# Mutating a nanobody against a GIY-YIG domain protein

The target is a GIY-YIG catalytic domain-containing protein from Bacillota, represented by this sequence: MDRKKELKEQYKQMKSEMGIFAVRTKDGTKYFLETTQNLKGKINSTRFQLQHGSHPNKAMQNEWNQRGENNFVIEILEKLEYDKDDETKTDYSEELSIMKMLWEEKLNKN

The starting binder is a 124-residue nanobody: EVQLVESGGGLVQPGGSLRLSCAASRFTLNDYAMYWVRQAPGKGLEWVSEIIVPLGTTKYPDSVKGRFTISRDNAKNTLYLQMNSLRPEDTAVYYCAARDLRDRLRRPRDELYRGQGTLVTVSS

Residues are numbered sequentially along each chain, not by an antibody scheme. All structures and binding outcomes here are computed rather than measured.

## The site

The site centres on a helical stretch of the target, where nonpolar Ile98, Met99, Met101 and Leu102 lie among Ser97 and the acidic Glu94, Glu95 and Glu105. A neighbouring target loop contributes Leu80, Glu81 and Asp83.

The starting nanobody approaches with its three binding loops, CDR1, CDR2 and CDR3. Its Ile52, Leu101 and Leu105 gather around target Ile98, while its Lys59, Arg104 and Arg109 form salt bridges with target acids.

## Trial 1: D31K, R104Y and P108R

For the D31K, R104Y and P108R variant, binding is predicted to improve. In CDR1, Asp31 faces the like charge of target Glu105, whereas Lys31 forms a salt bridge with it, albeit near target Lys109. In CDR3, Tyr104 trades arginine's salt bridges to target Glu94 and Glu95 for a hydrogen bond to Glu94 and packing against Ile98.

Binder Pro108 grazes target Asp83, while Arg108 has no lasting partner. Nearby, binder Arg107 gains a hydrogen bond to the backbone of target Glu81. The charge reversal at position 31 plausibly helps, but this trial cannot apportion credit. All three mutations carry forward.

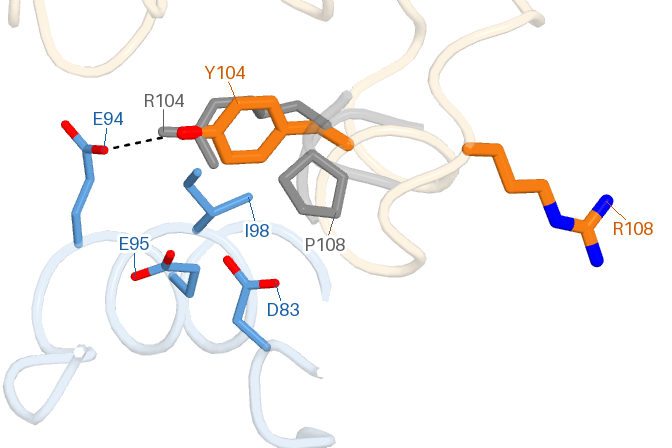
R104Y and P108R near target Asp83, Glu94, Glu95 and Ile98, with old side chains gray, new ones orange and target residues blue. Each close-up shows one of several predicted models, with close polar atoms joined by dashes; only those that persist from model to model count as bonds in the text.

## Trial 2: K31I

With K31I, predicted binding deteriorates relative to the best design so far. The CDR1 lysine's salt bridge to target Glu105 disappears, and both Ile31 and binder Leu101 now rest against target Leu102. The added nonpolar contact apparently does not repay the lost charge pair, so Lys31 stays.

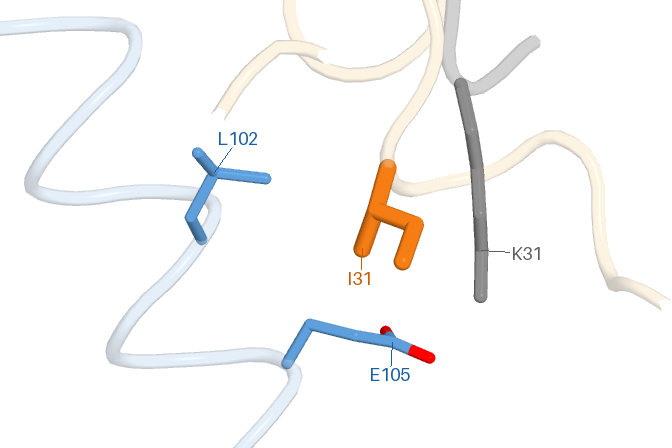
K31I beside target Leu102 and Glu105.

## Trial 3: I52R, L55I and L101F

Checked in silico, I52R, L55I and L101F together look like a large downgrade. Beforehand, Ile52 and Leu55 in CDR2 and Leu101 in CDR3 all touch target Ile98, with Leu55 also reaching target Ser97. The variant cannot be placed reliably, so its contacts are unknown. Extra charge and bulk may disrupt this nonpolar cluster, but no single mutation can be blamed, and none is kept.

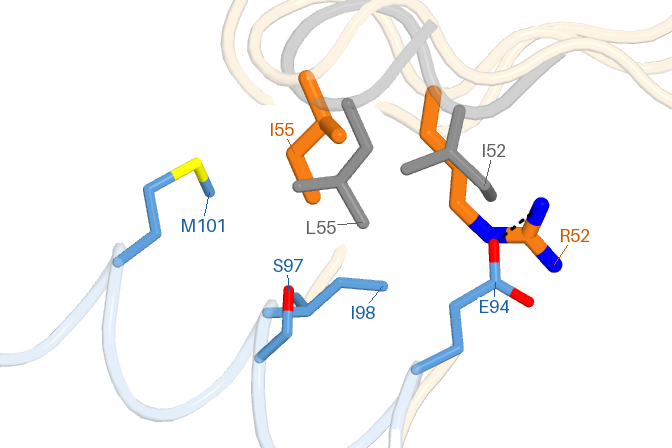
L55I and I52R with target Glu94, Ser97, Ile98 and Met101.

## Trial 4: L29I

The L29I variant gives predicted affinity parity. Neither leucine nor isoleucine at this CDR1 position keeps contact with the target, so the conservative swap probably leaves the interface alone. The binder retains Leu29.

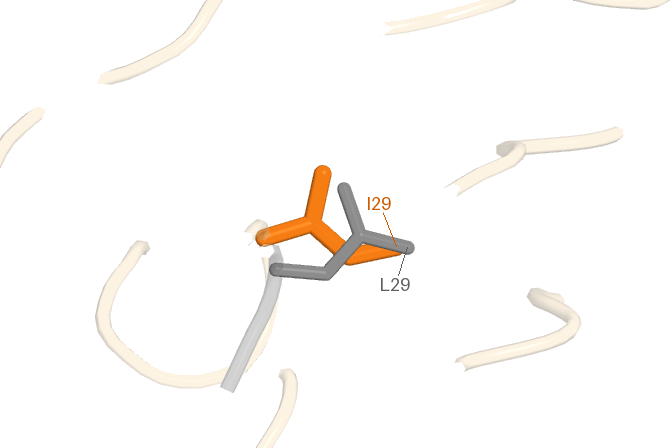
L29I, with no target residue near enough to draw.

## Trial 5: P54A

In the modelled complex, P54A is an affinity-neutral change. Proline in CDR2 lies against target Met101, and the smaller alanine does too, which suggests that this contact does not need the ring. The mutation is not carried forward.

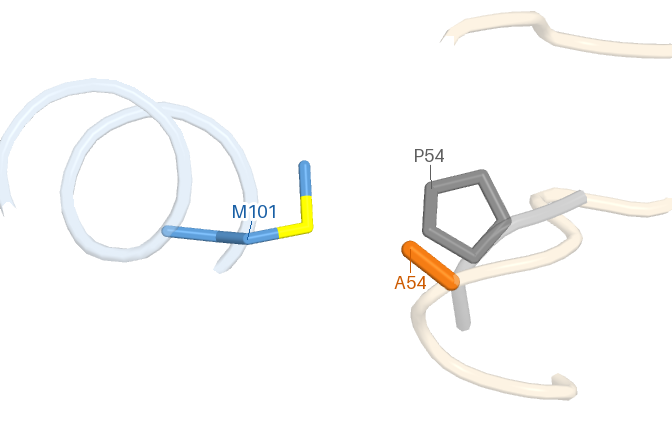
P54A beside target Met101.

## Trial 6: R99L

For the R99L variant, binding to the target is expected to improve. Neither residue at this CDR3 position has a steady target partner. Elsewhere, binder Arg107 gains a salt bridge to target Glu95, and binder Tyr104 loses its hydrogen bond to target Glu94. An indirect effect on loop shape is possible, though the contacts do not settle the cause. Leu99 joins the best design so far.

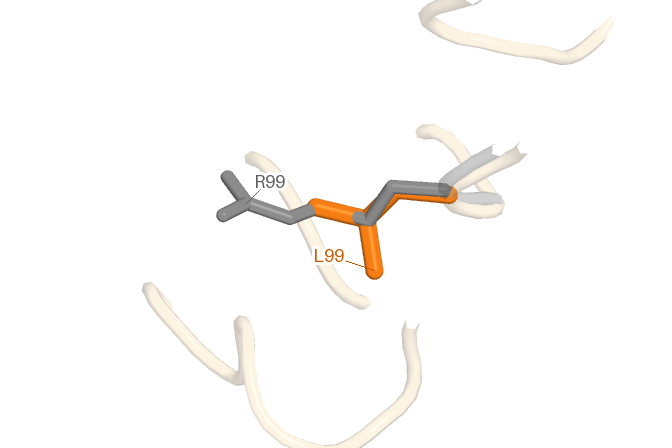
R99L, with no target residue within drawing range.

## Trial 7: R107N

Relative to the best design so far, R107N weakens predicted binding. Arg107 in CDR3 hydrogen-bonds to the backbone of target Glu81, lies against Asp83 and forms salt bridges with Asp83 and Glu95, despite target Lys89 nearby. Asparagine holds none of these contacts, probably because it lacks both the reach and the charge. Arg107 stays.

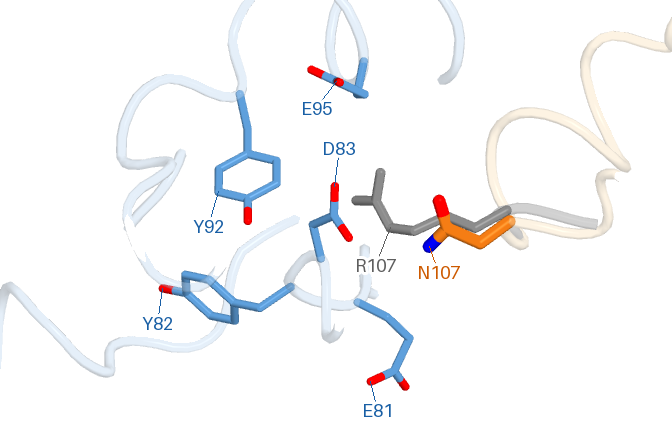
R107N among target Glu81, Tyr82, Asp83, Tyr92 and Glu95.

## Trial 8: T28S, P54A and D100S

When modelled, T28S, P54A and D100S look like a wash. Binder positions 28 in CDR1 and 100 in CDR3 make no persistent target contact before or after, and Ala54 preserves proline's contact with target Met101. Binder Leu101 picks up target Leu102 without evident benefit. The set is not kept.

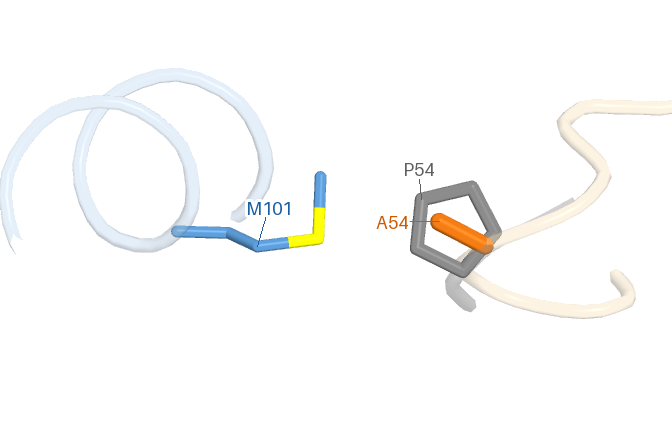
P54A next to target Met101.

## Trial 9: K31I, D103L and Y104R

Combining K31I, D103L and Y104R gives a predicted affinity loss. Ile31 only brushes target Glu105, lysine's salt-bridge partner. Arg104 exchanges tyrosine's packing on target Ile98 for a salt bridge to Glu94, while CDR3 position 103 remains without a steady partner.

Binder Ile52 gains contact with target Glu94, but binder Leu55 leaves target Ile98, and binder Thr57 and Arg107 lose their hydrogen bonds to target Glu94 and Glu81, respectively. K31I, unfavorable alone, is a likely contributor. All three are dropped.

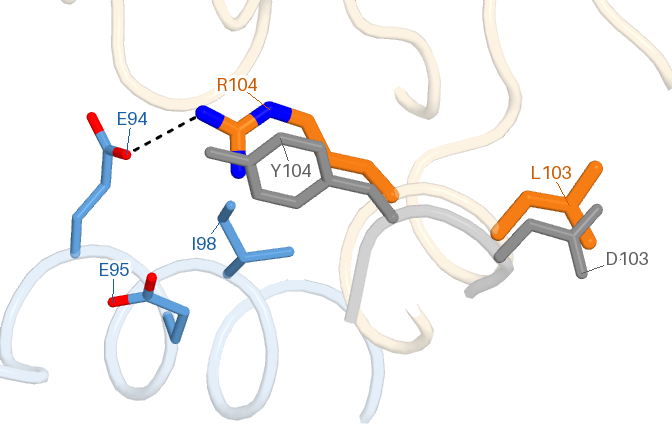
Y104R and D103L with target Glu94, Glu95 and Ile98.

## Trial 10: P54Y, L101Q and R107E

Together, P54Y, L101Q and R107E are predicted to be a strongly affinity-reducing change. No dependable bound arrangement emerges. Previously, binder Pro54 meets target Met101, binder Leu101 meets target Ile98, and binder Arg107 pairs with target Asp83 and Glu95. Glutamate could repel those acids, and polar glutamine may suit Ile98 poorly, but the three effects cannot be separated. None carries forward.

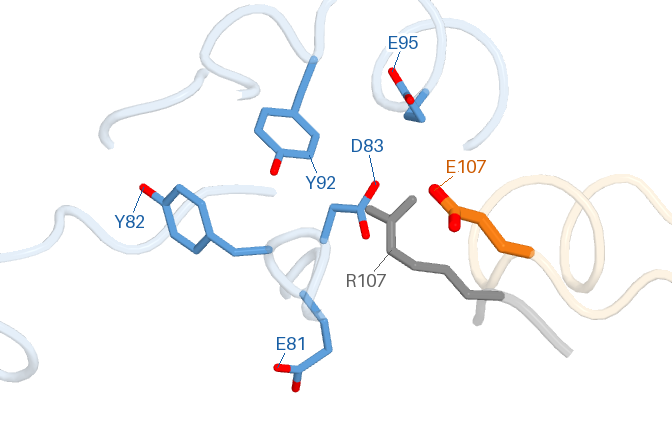
R107E among target Glu81, Tyr82, Asp83, Tyr92 and Glu95.

## Trial 11: Y104D

For the Y104D variant, predicted binding deteriorates sharply. The CDR3 tyrosine lies against target Ile98, whereas the aspartate variant has no trustworthy placement. A likely reason is that it brings a negative charge toward target Glu94 and Glu95 while offering little packing surface. Tyr104 stays.

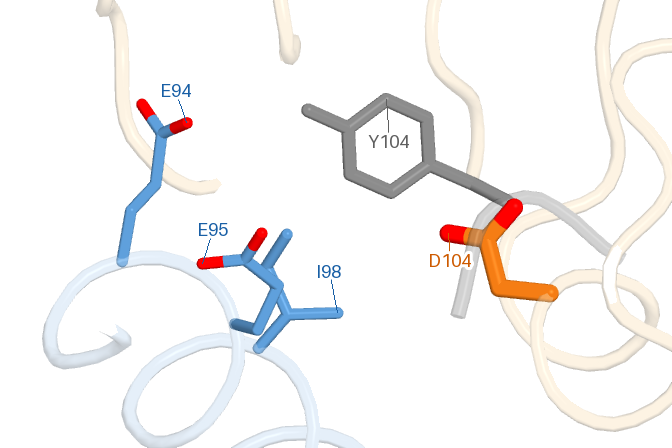
Y104D laid onto the earlier design's pose, with target Glu94, Glu95 and Ile98.

## Trial 12: I52E

With I52E, computed binding falls below that of the best design so far. Isoleucine in CDR2 packs against target Ile98, while glutamate instead sits near the like charge of target Glu94. Repulsion plausibly outweighs the new packing between binder Thr57 and that same acid. Ile52 is retained.

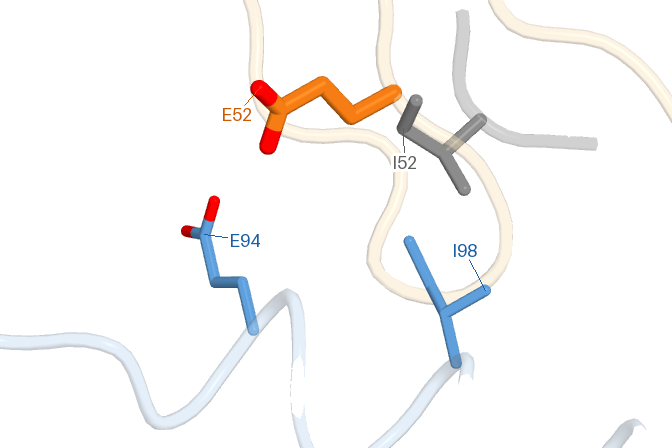
I52E near target Glu94 and Ile98.

## Trial 13: L112E

Checked computationally, L112E looks like a wash. This CDR3 position has no stable target contact with either side chain, which may explain why an acid is tolerated here. Binder Arg107 loses its salt bridge to target Glu95, suggesting that this particular pairing is dispensable. Leu112 stays.

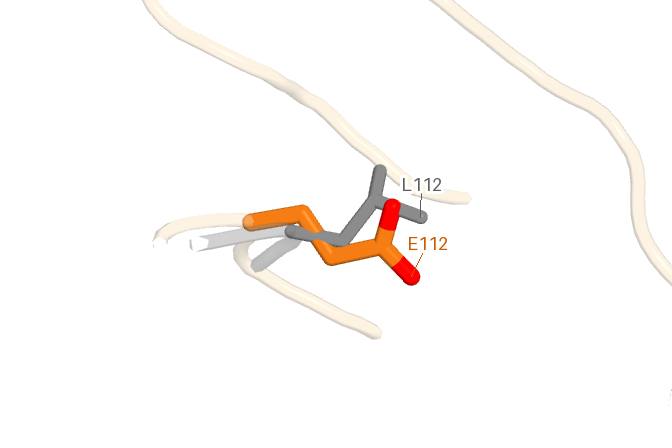
L112E, with no target residue close enough to show.

## Trial 14: P54A and Y104F

The P54A and Y104F variant yields about the same predicted affinity. Binder Ala54 still touches target Met101, and Phe104 meets target Ile98 as tyrosine does. Phenylalanine is tyrosine without the hydroxyl, so that group appears to add little in this design. Neither mutation is adopted.

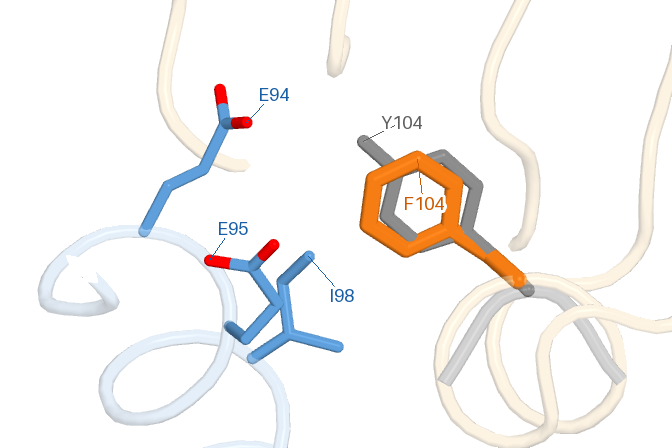
Y104F with target Glu94, Glu95 and Ile98.

## Trial 15: K31I, Y104R and R108P

As a set, K31I, Y104R and R108P greatly reduce modelled affinity. They remove the lysine that pairs with target Glu105 and the ring that meets target Ile98, and the resulting complex is too uncertain to read. Binder Arg108 has no steady target partner, but the drop exceeds that of trial 9, which shares the first two mutations. Proline may therefore constrain CDR3 unfavorably in this combination. The set is discarded.

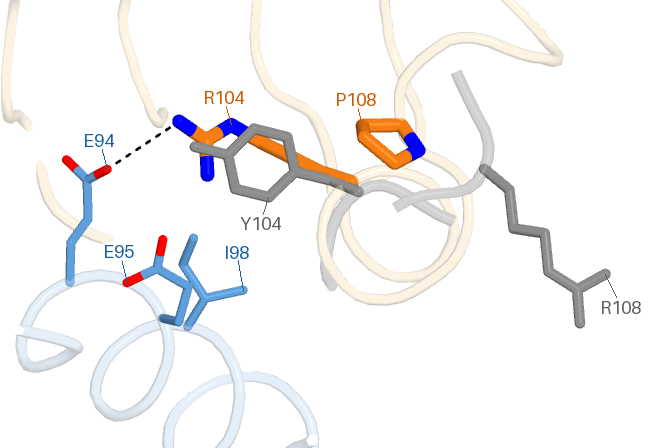
Y104R and R108P with target Glu94, Glu95 and Ile98.

## Trial 16: P54A, D100S and Y104R

For the P54A, D100S and Y104R variant, binding is predicted to remain about the same. Binder Ala54 keeps contact with target Met101, and binder position 100 still has no partner. Arg104 replaces packing on target Ile98 with salt bridges to Glu94 and Glu95. Meanwhile, binder Ile52 gains contact with target Glu94, and binder Arg107 loses its bridge to target Glu95.

Charge pairing thus seems a fair substitute for aromatic packing, and Y104R alone is unlikely to explain trials 9 and 15. The best design so far is unchanged.

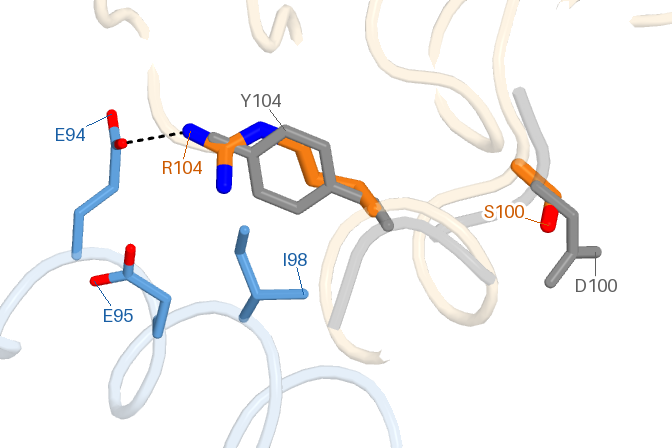
Y104R and D100S with target Glu94, Glu95 and Ile98.

## Trial 17: P54W and E111R

With P54W and E111R, predicted binding improves on the best design so far. Where Pro54 in CDR2 touches only target Met101, tryptophan spreads across Ser97, Ile98 and Met101. CDR3 position 111 has no steady contact either way, though a positive charge may suit this acidic site.

Binder Leu105 gains packing on target Leu80, and binder Lys31 is no longer near target Lys109. In exchange, binder Ile52 leaves target Ile98 and binder Thr57 loses its hydrogen bond to target Glu94. Broader packing, charge or both could account for the gain. Both mutations are kept.

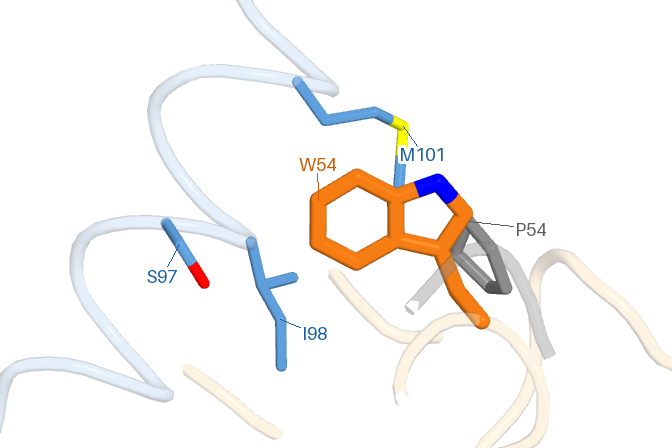
P54W with target Ser97, Ile98 and Met101.

## The final design

The best design overall comes from trial 17 and carries D31K, P54W, R99L, R104Y, P108R and E111R: EVQLVESGGGLVQPGGSLRLSCAASRFTLNKYAMYWVRQAPGKGLEWVSEIIVWLGTTKYPDSVKGRFTISRDNAKNTLYLQMNSLRPEDTAVYYCAALDLRDYLRRRRDRLYRGQGTLVTVSS

Its predicted binding is far better than that of the start, and its interface is modelled with moderate confidence.

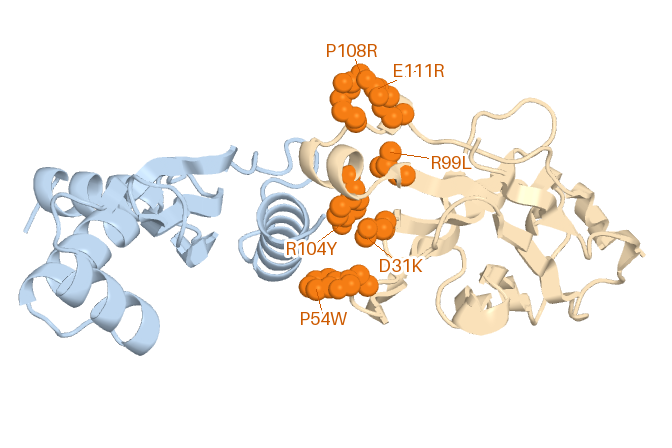
The whole final complex, with the target pale blue, the binder pale orange and side chains that differ from the start as orange spheres.

## What this target wants from a binder

The predictions favor a nonpolar centre flanked by positive charges. Binder Trp54, Leu55, Leu101, Tyr104 and Leu105 surround target Ile98. Binder position 54 tolerates alanine, and tryptophan is favored when accompanied by Arg111. Binder position 104 accepts either an aromatic ring for packing or an arginine for the adjacent acids.

At the edges, the predictions favor binder Lys31 opposite target Glu105 and binder Arg107 against the target loop at Glu81 and Asp83. Binder Arg106 also pairs with target Glu78 in the final model, although no trial tests it. Leucine is preferred to arginine at binder position 99 despite making no steady target contact.

The changes to avoid are acids at binder positions 52 and 104, near target Glu94, and loss of the positive side chains at binder positions 31 and 107. Both mutation sets that replace binder Leu101 fare very poorly, so keeping it is prudent, though its own contribution is not isolated.